Minibinder design against a THUMP domain-containing protein

The target is a THUMP domain-containing protein from Candidatus Altarchaeales, possibly a single domain of it.

Target sequence: MYLITAKYFNDAERKRIEYIIKLWEDKVNIIKPPGITFLVDGKPDEIVNELASKISEKNIDVFKLDELSLNLEKGRKKTEMSFDVDVNAVEKFVGFVMAKRKGVLKRESKKPRIKEYSVYTNKGGGDVVVKFSSGEDGKGTTKETKLLIVIEAFEPALSYLYRIITEDFEYFKEGV

Starting binder sequence: KFTFEFDDDDDDGISFNLSDEFVRSFTNEELQIIKERYGRRFKKKGGEKAKEMRKRFDEFFEELENFR

Backbone model:
Amino acid sequence: MYLITAKYFNDAERKRIEYIIKLWEDKVNIIKPPGITFLVDGKPDEIVNELASKISEKNIDVFKLDELSLNLEKGRKKTEMSFDVDVNAVEKFVGFVMAKRKGVLKRESKKPRIKEYSVYTNKGGGDVVVKFSSGEDGKGTTKETKLLIVIEAFEPALSYLYRIITEDFEYFKEGV
Amino acid sequence: KFTFEFDDDDDDGISFNLSDEFVRSFTNEELQIIKERYGRRFKKKGGEKAKEMRKRFDEFFEELENFR
Repeated sequence: MYLITAKYFNDAERKRIEYIIKLWEDKVNIIKPPGITFLVDGKPDEIVNELASKISEKNIDVFKLDELSLNLEKGRKKTEMSFDVDVNAVEKFVGFVMAKRKGVLKRESKKPRIKEYSVYTNKGGGDVVVKFSSGEDGKGTTKETKLLIVIEAFEPALSYLYRIITEDFEYFKEGV
Repeated sequence: KFTFEFDDDDDDGISFNLSDEFVRSFTNEELQIIKERYGRRFKKKGGEKAKEMRKRFDEFFEELENFR
């Protein structure tokens, strides 16, 4: 039997954790510990004795925890697309798609032109980095833009994000 | 402030919540390119539901164009 702790810092994260637990309740035996659970850094003898003096010792369980090391690896997928419109239009379309996918812009650079998004879907979340390239861009506009898209996520979100994002951008190509 | 929603069996739904600031950043040409090209996703489906979605999409972009 394994103990899992999952921290959350807002209500959306809490709901995601609860949803996963609910999804898995029919697949594995999940036990939410009743009462108060806490960690003690050090020997527990004195605090356990004081607990046992005030509540029934049958209601006190003490466990020694050994850290389990998991090898969690994010996957990466990348693709490159070309568009027959100027870079400003492509940039606005990326913003439009990310609004659809509830993407939060984390970081932006203008030289090179790069945008980094955190995206969450019903199939999970991931990071999406886009880089815009065009011909020489003085003050004039070039009607040719290359978009490099890099997605990092755990499966199943990685494959899902790759599919839906590439589909959205395929519509933006001329002659689709 | 600007919201478009519809249900799509092939996606986890389409929902746009665009801020006034983002909408103001568009040129008319940028809006037209996005409307025309992204709107293609609604052309391939037939039936009454698809026609309604296309109509709602077009109305949404009229709202953006008028605000802008």

All structures and outcomes here are computed predictions about the binding interface, not measurements.

Round 1. Which is predicted to bind more tightly, the starting design or a variant with the binder replacements D11I, F22L and Y38S? Result: The starting design, by far. Originally, loop residue D11 forms salt bridges with target K100 and R101, F22 in helix 1 rests on target G95 and F96, and Y38 in helix 2 contacts target F93 and F96 and hydrogen-bonds to K100. The variant cannot be placed reliably. Losing a charge and two rings plausibly matters, but no single replacement can be blamed.

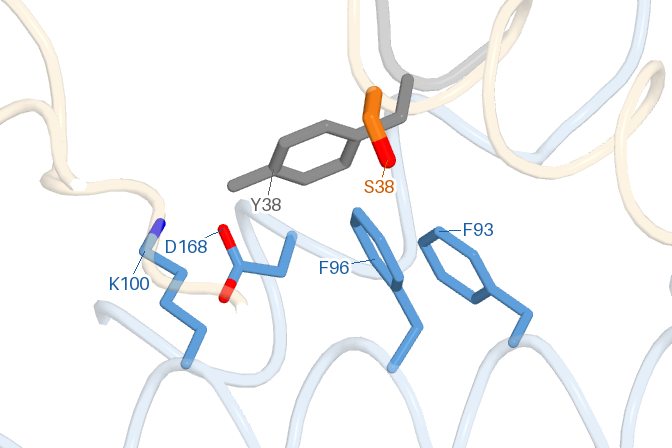
Y38S near target F93, F96, K100 and D168, with the variant laid onto the earlier pose, the old side chain gray, the new one orange and target residues blue. Each close-up shows one of several predicted models, with close polar atoms joined by dashes; only those that persist from model to model count as bonds in the text.

Round 2. Does E29D, in helix 2, leave predicted binding unchanged? Result: Yes, essentially. The shorter aspartate loses the salt bridge to target K143, which suggests that this pairing is dispensable. The starting design remains the working design.

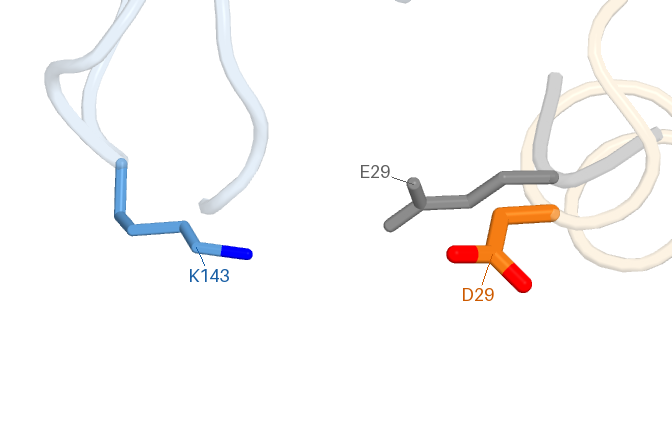
E29D beside target K143.

Round 3. Is any binding penalty predicted from I33L, in helix 2? Result: None; it is a gain. Isoleucine contacts target V85 and F172, whereas leucine contacts V85 and F93, and binder Y38 shifts from target F93 to Y171 and F172. Leucine branches farther from the backbone and favors helices, so it may fit this hydrophobic patch more comfortably. L33 joins the working design.

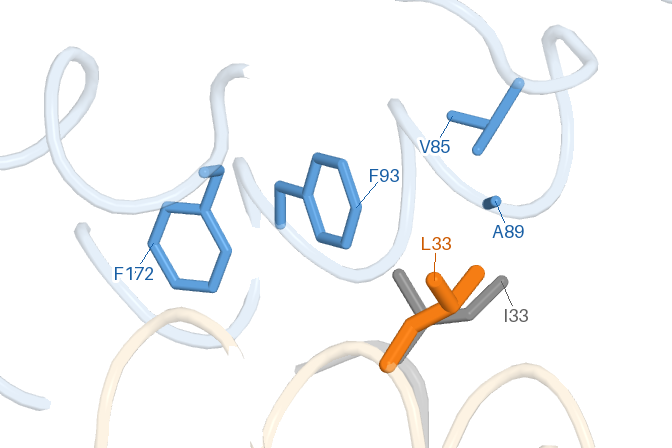
I33L among target V85, A89, F93 and F172.

Round 4. Does R37D, in helix 2, send predicted binding up, down or nowhere? Result: Sharply down. The arginine forms a salt bridge with target D84, lies against F172 and hydrogen-bonds to that residue's backbone. With aspartate, no dependable pose emerges. A short acid probably cannot replace these contacts and may be repelled by D84. R37 stays.

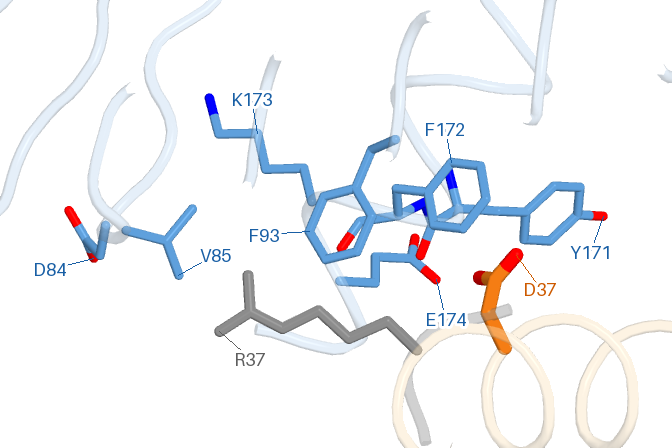
R37D near target D84, F172 and E174.

Round 5. Is R41Y, in helix 2, expected to be a help, a hindrance or neither? Result: A large hindrance. The arginine touches target Y171 but sits near the like charge of K100. Tyrosine keeps the Y171 contact and hydrogen-bonds to K100, which looks favorable. However, binder F22, I34 and Y38 lose contact with target F96, F172 and Y171, respectively, so the ring may disturb the surrounding packing. R41 stays.

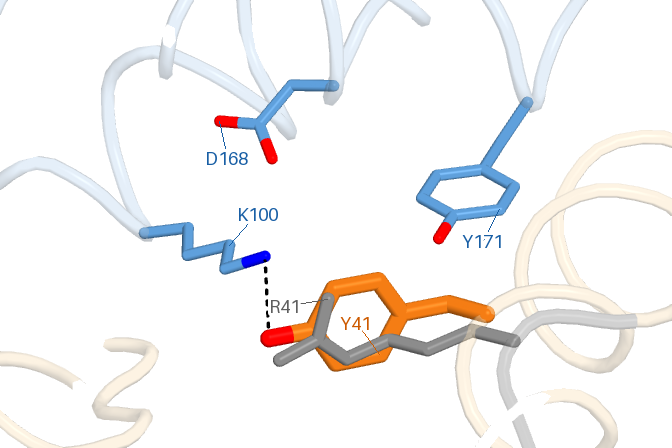
R41Y with target K100, D168 and Y171.

Round 6. Would R37A hurt how the binder is predicted to stick? Result: Yes, badly. Alanine touches target F93, Y171 and F172, but gives up the D84 salt bridge and the backbone hydrogen bond. Binder Y38 also loses its hydrogen bond to target K100. Since a neutral residue fares poorly too, repulsion alone seems unlikely to explain round 4; arginine's own interactions appear to matter. R37 is retained.

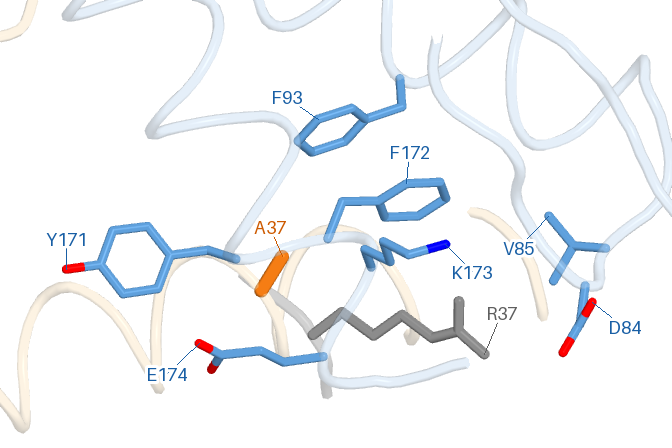
R37A near target D84, F93, Y171 and F172.

Round 7. Which is predicted to bind more tightly, the working design or a variant with F16I, F22R and R37P? Result: The working design, by a wide margin. In it, F16 in strand 2 contacts target F96, A99 and K100, while F22 contacts target K92, G95 and F96. The variant has no trustworthy pose. Proline removes arginine's contacts and can kink a helix, and R22 brings a charge to a largely nonpolar site, but their effects cannot be separated from each other or from F16I.

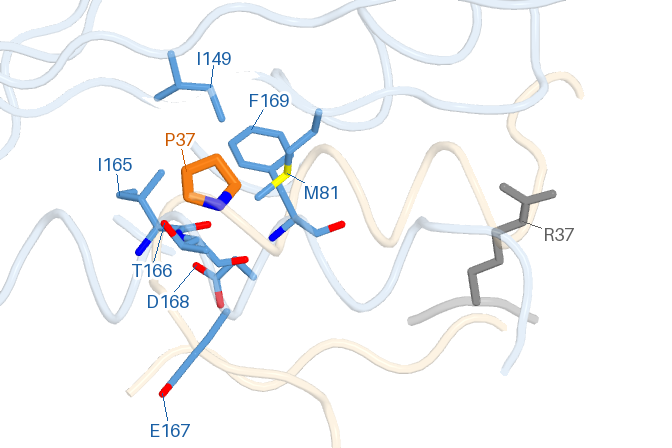
R37P, with the variant laid onto the earlier pose and target M81, I149, I165, D168 and F169 among the residues drawn.

Round 8. Does F16V leave predicted binding unchanged? Result: No, it goes up. Valine keeps the contacts with target F96, A99 and K100. Binder F6 and I14 now reach target K100, and D11 pairs with target R101, although some helix contacts lapse. A compact residue that favors strands may let the neighboring loop settle closer. V16 is carried forward.

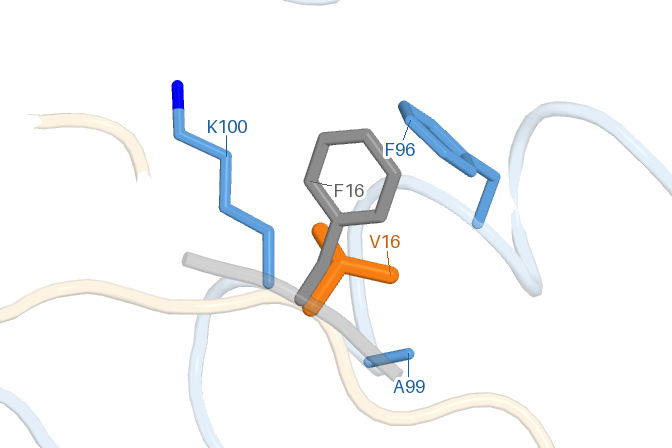
F16V against target F96, A99 and K100.

Round 9. Is any binding penalty predicted from I34E, in helix 2? Result: Yes, a heavy one. Isoleucine nestles against target F93 and F172, while the glutamate variant finds no convincing pose. Burying a charge among these rings is probably costly. I34 stays.

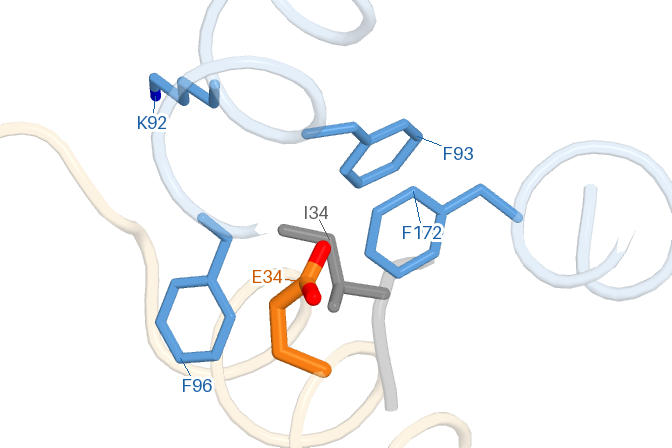
I34E among target K92, F93, F96 and F172.

Round 10. Does R54Q, in helix 3, send predicted binding up, down or nowhere? Result: Nowhere, really. Neither side chain makes lasting contact with the target, which probably explains the indifference. The working design keeps R54.

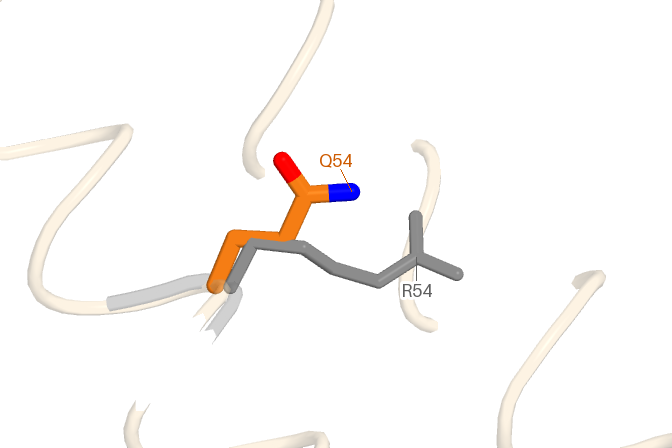
R54Q, with no target residue near enough to draw.

Round 11. Are G13E, I14T and R54Q together expected to help, hinder or do neither? Result: They help. In the loop, E13 only grazes target K102, where glycine had no steady contact, and T14 lies against target K100 as isoleucine did. Q54 remains out of contact. Binder D11 trades target R101 for a salt bridge with K123 and a backbone hydrogen bond with N122, and binder D12 meets target Y160. With R54Q neutral alone, a repositioned loop is the likelier explanation, though this round cannot divide the credit. All three are carried forward.

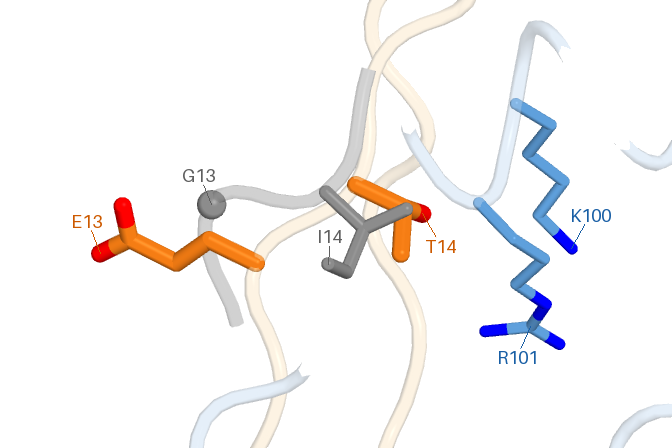
I14T and G13E near target K100 and R101.

Round 12. Would the loop replacement F6Y hurt predicted binding? Result: Yes, greatly. Phenylalanine contacts target F96 and K100. Tyrosine gains a hydrogen bond to K100 but leaves F96, and binder D11 and D12 lose their links to target K123 and Y160. The hydroxyl may pull the ring and loop out of position. F6 stays.

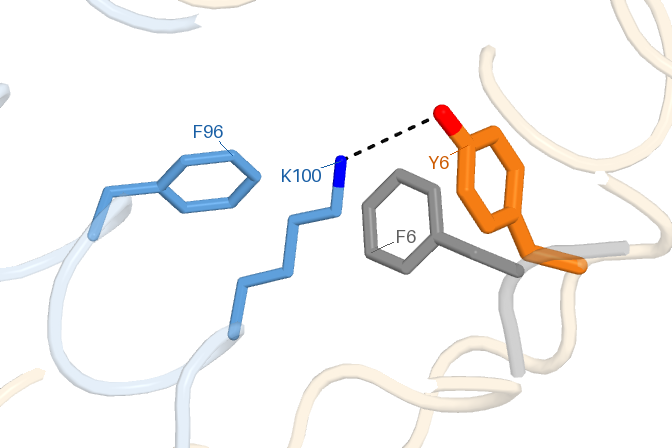
F6Y beside target F96 and K100.

Round 13. Which is predicted to bind more tightly, the working design or its T14I variant? Result: The working design. Both residues touch target K100, but with isoleucine, binder D11 exchanges target N122 and K123 for a hydrogen bond to Y160, which binder D12 no longer touches. This reversal isolates a contribution from threonine, perhaps because a smaller, polar residue supports the loop arrangement of round 11. T14 stays.

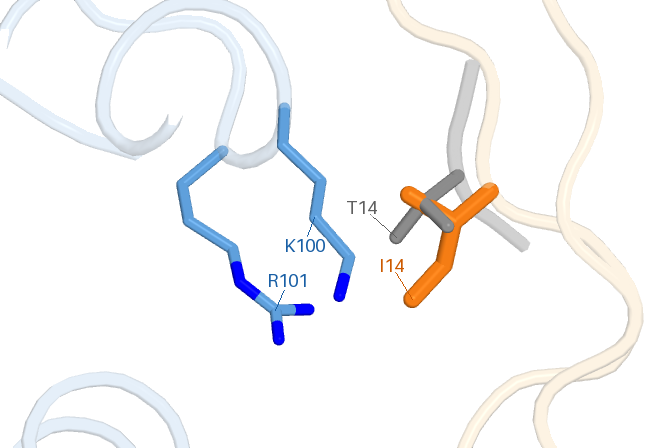
T14I near target K100 and R101.

Round 14. Does D11E leave predicted binding unchanged? Result: Yes, about the same. The longer glutamate keeps the backbone hydrogen bond with target N122, touches Y160 and moves its salt bridge from K123 to R163. This basic region seems to accommodate either acid. D11 is retained.

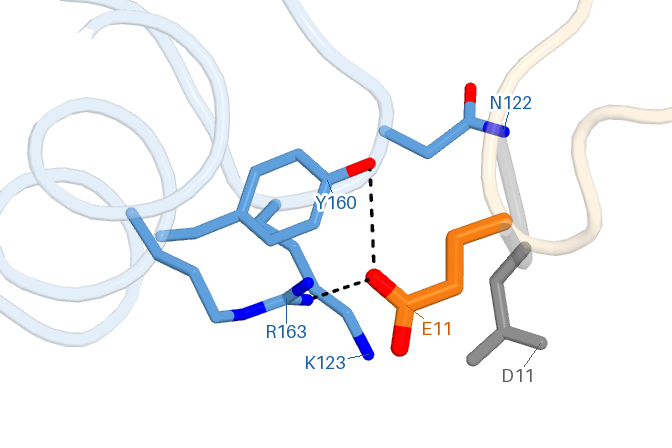
D11E among target N122, K123, Y160 and R163.

Round 15. Is any binding penalty predicted from E36T, in helix 2? Result: None, and no bonus either. Although position 36 adjoins R37, neither side chain steadily engages the target. E36 stays.

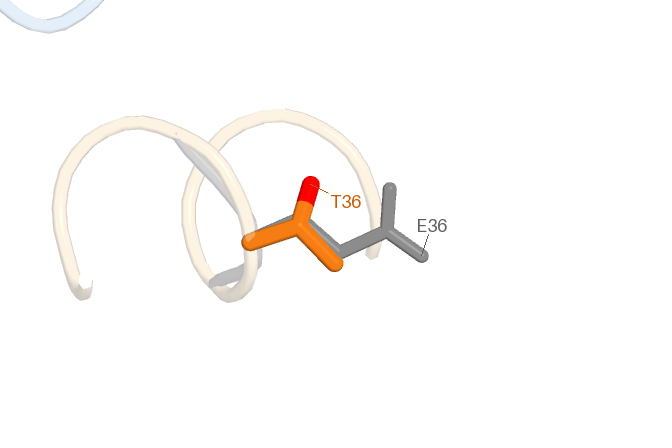
E36T, with no target residue within drawing range.

Round 16. Does K1S, at the binder's N-terminus, send predicted binding up, down or nowhere? Result: It stays about flat. Neither residue holds on to the target, and a new salt bridge between binder D10 and target R163 brings no evident benefit. K1 stays.

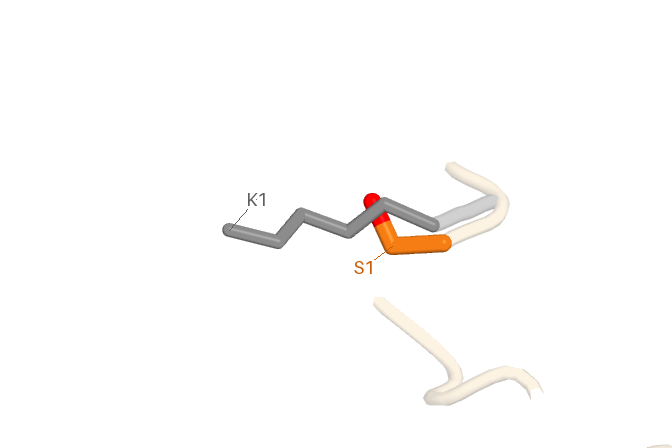
K1S, with no target residue close enough to show.

The best design is that of round 11, carrying G13E, I14T, F16V, I33L and R54Q. It has a confidently modelled interface and is predicted to bind far better than the starting design.

Final binder sequence: KFTFEFDDDDDDETSVNLSDEFVRSFTNEELQLIKERYGRRFKKKGGEKAKEMQKRFDEFFEELENFR

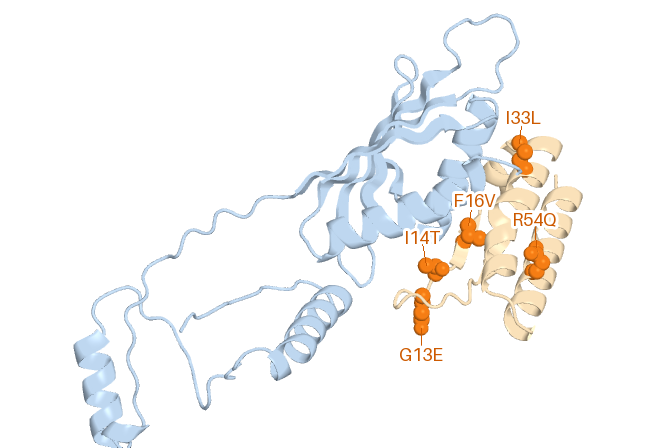
The whole final complex, with the target pale blue, the binder pale orange and side chains that differ from the start as orange spheres.

For this target, the predictions favor nonpolar side chains over the patch formed by its V85, F93, F96 and F172: binder L33, I34 and F6, with compact V16 beside them. Binder L18, F57 and F61 also cover target F96, and Y38 combines ring packing with hydrogen bonds, though none of these is tested alone. At the patch's edge, the predictions favor R37, which reaches target D84 and the F172 backbone, and arginine over tyrosine at 41. Facing target K100, R101 and K123, they favor an acidic binder loop with threonine at 14 and either acid at 11. Binder positions 1, 29, 36 and 54 tolerate the replacements tried. The changes to avoid are an acid at 34, loss of arginine at 37, and tyrosine at 6 or 41, where a new hydrogen bond to target K100 comes with lost packing and much weaker predicted binding.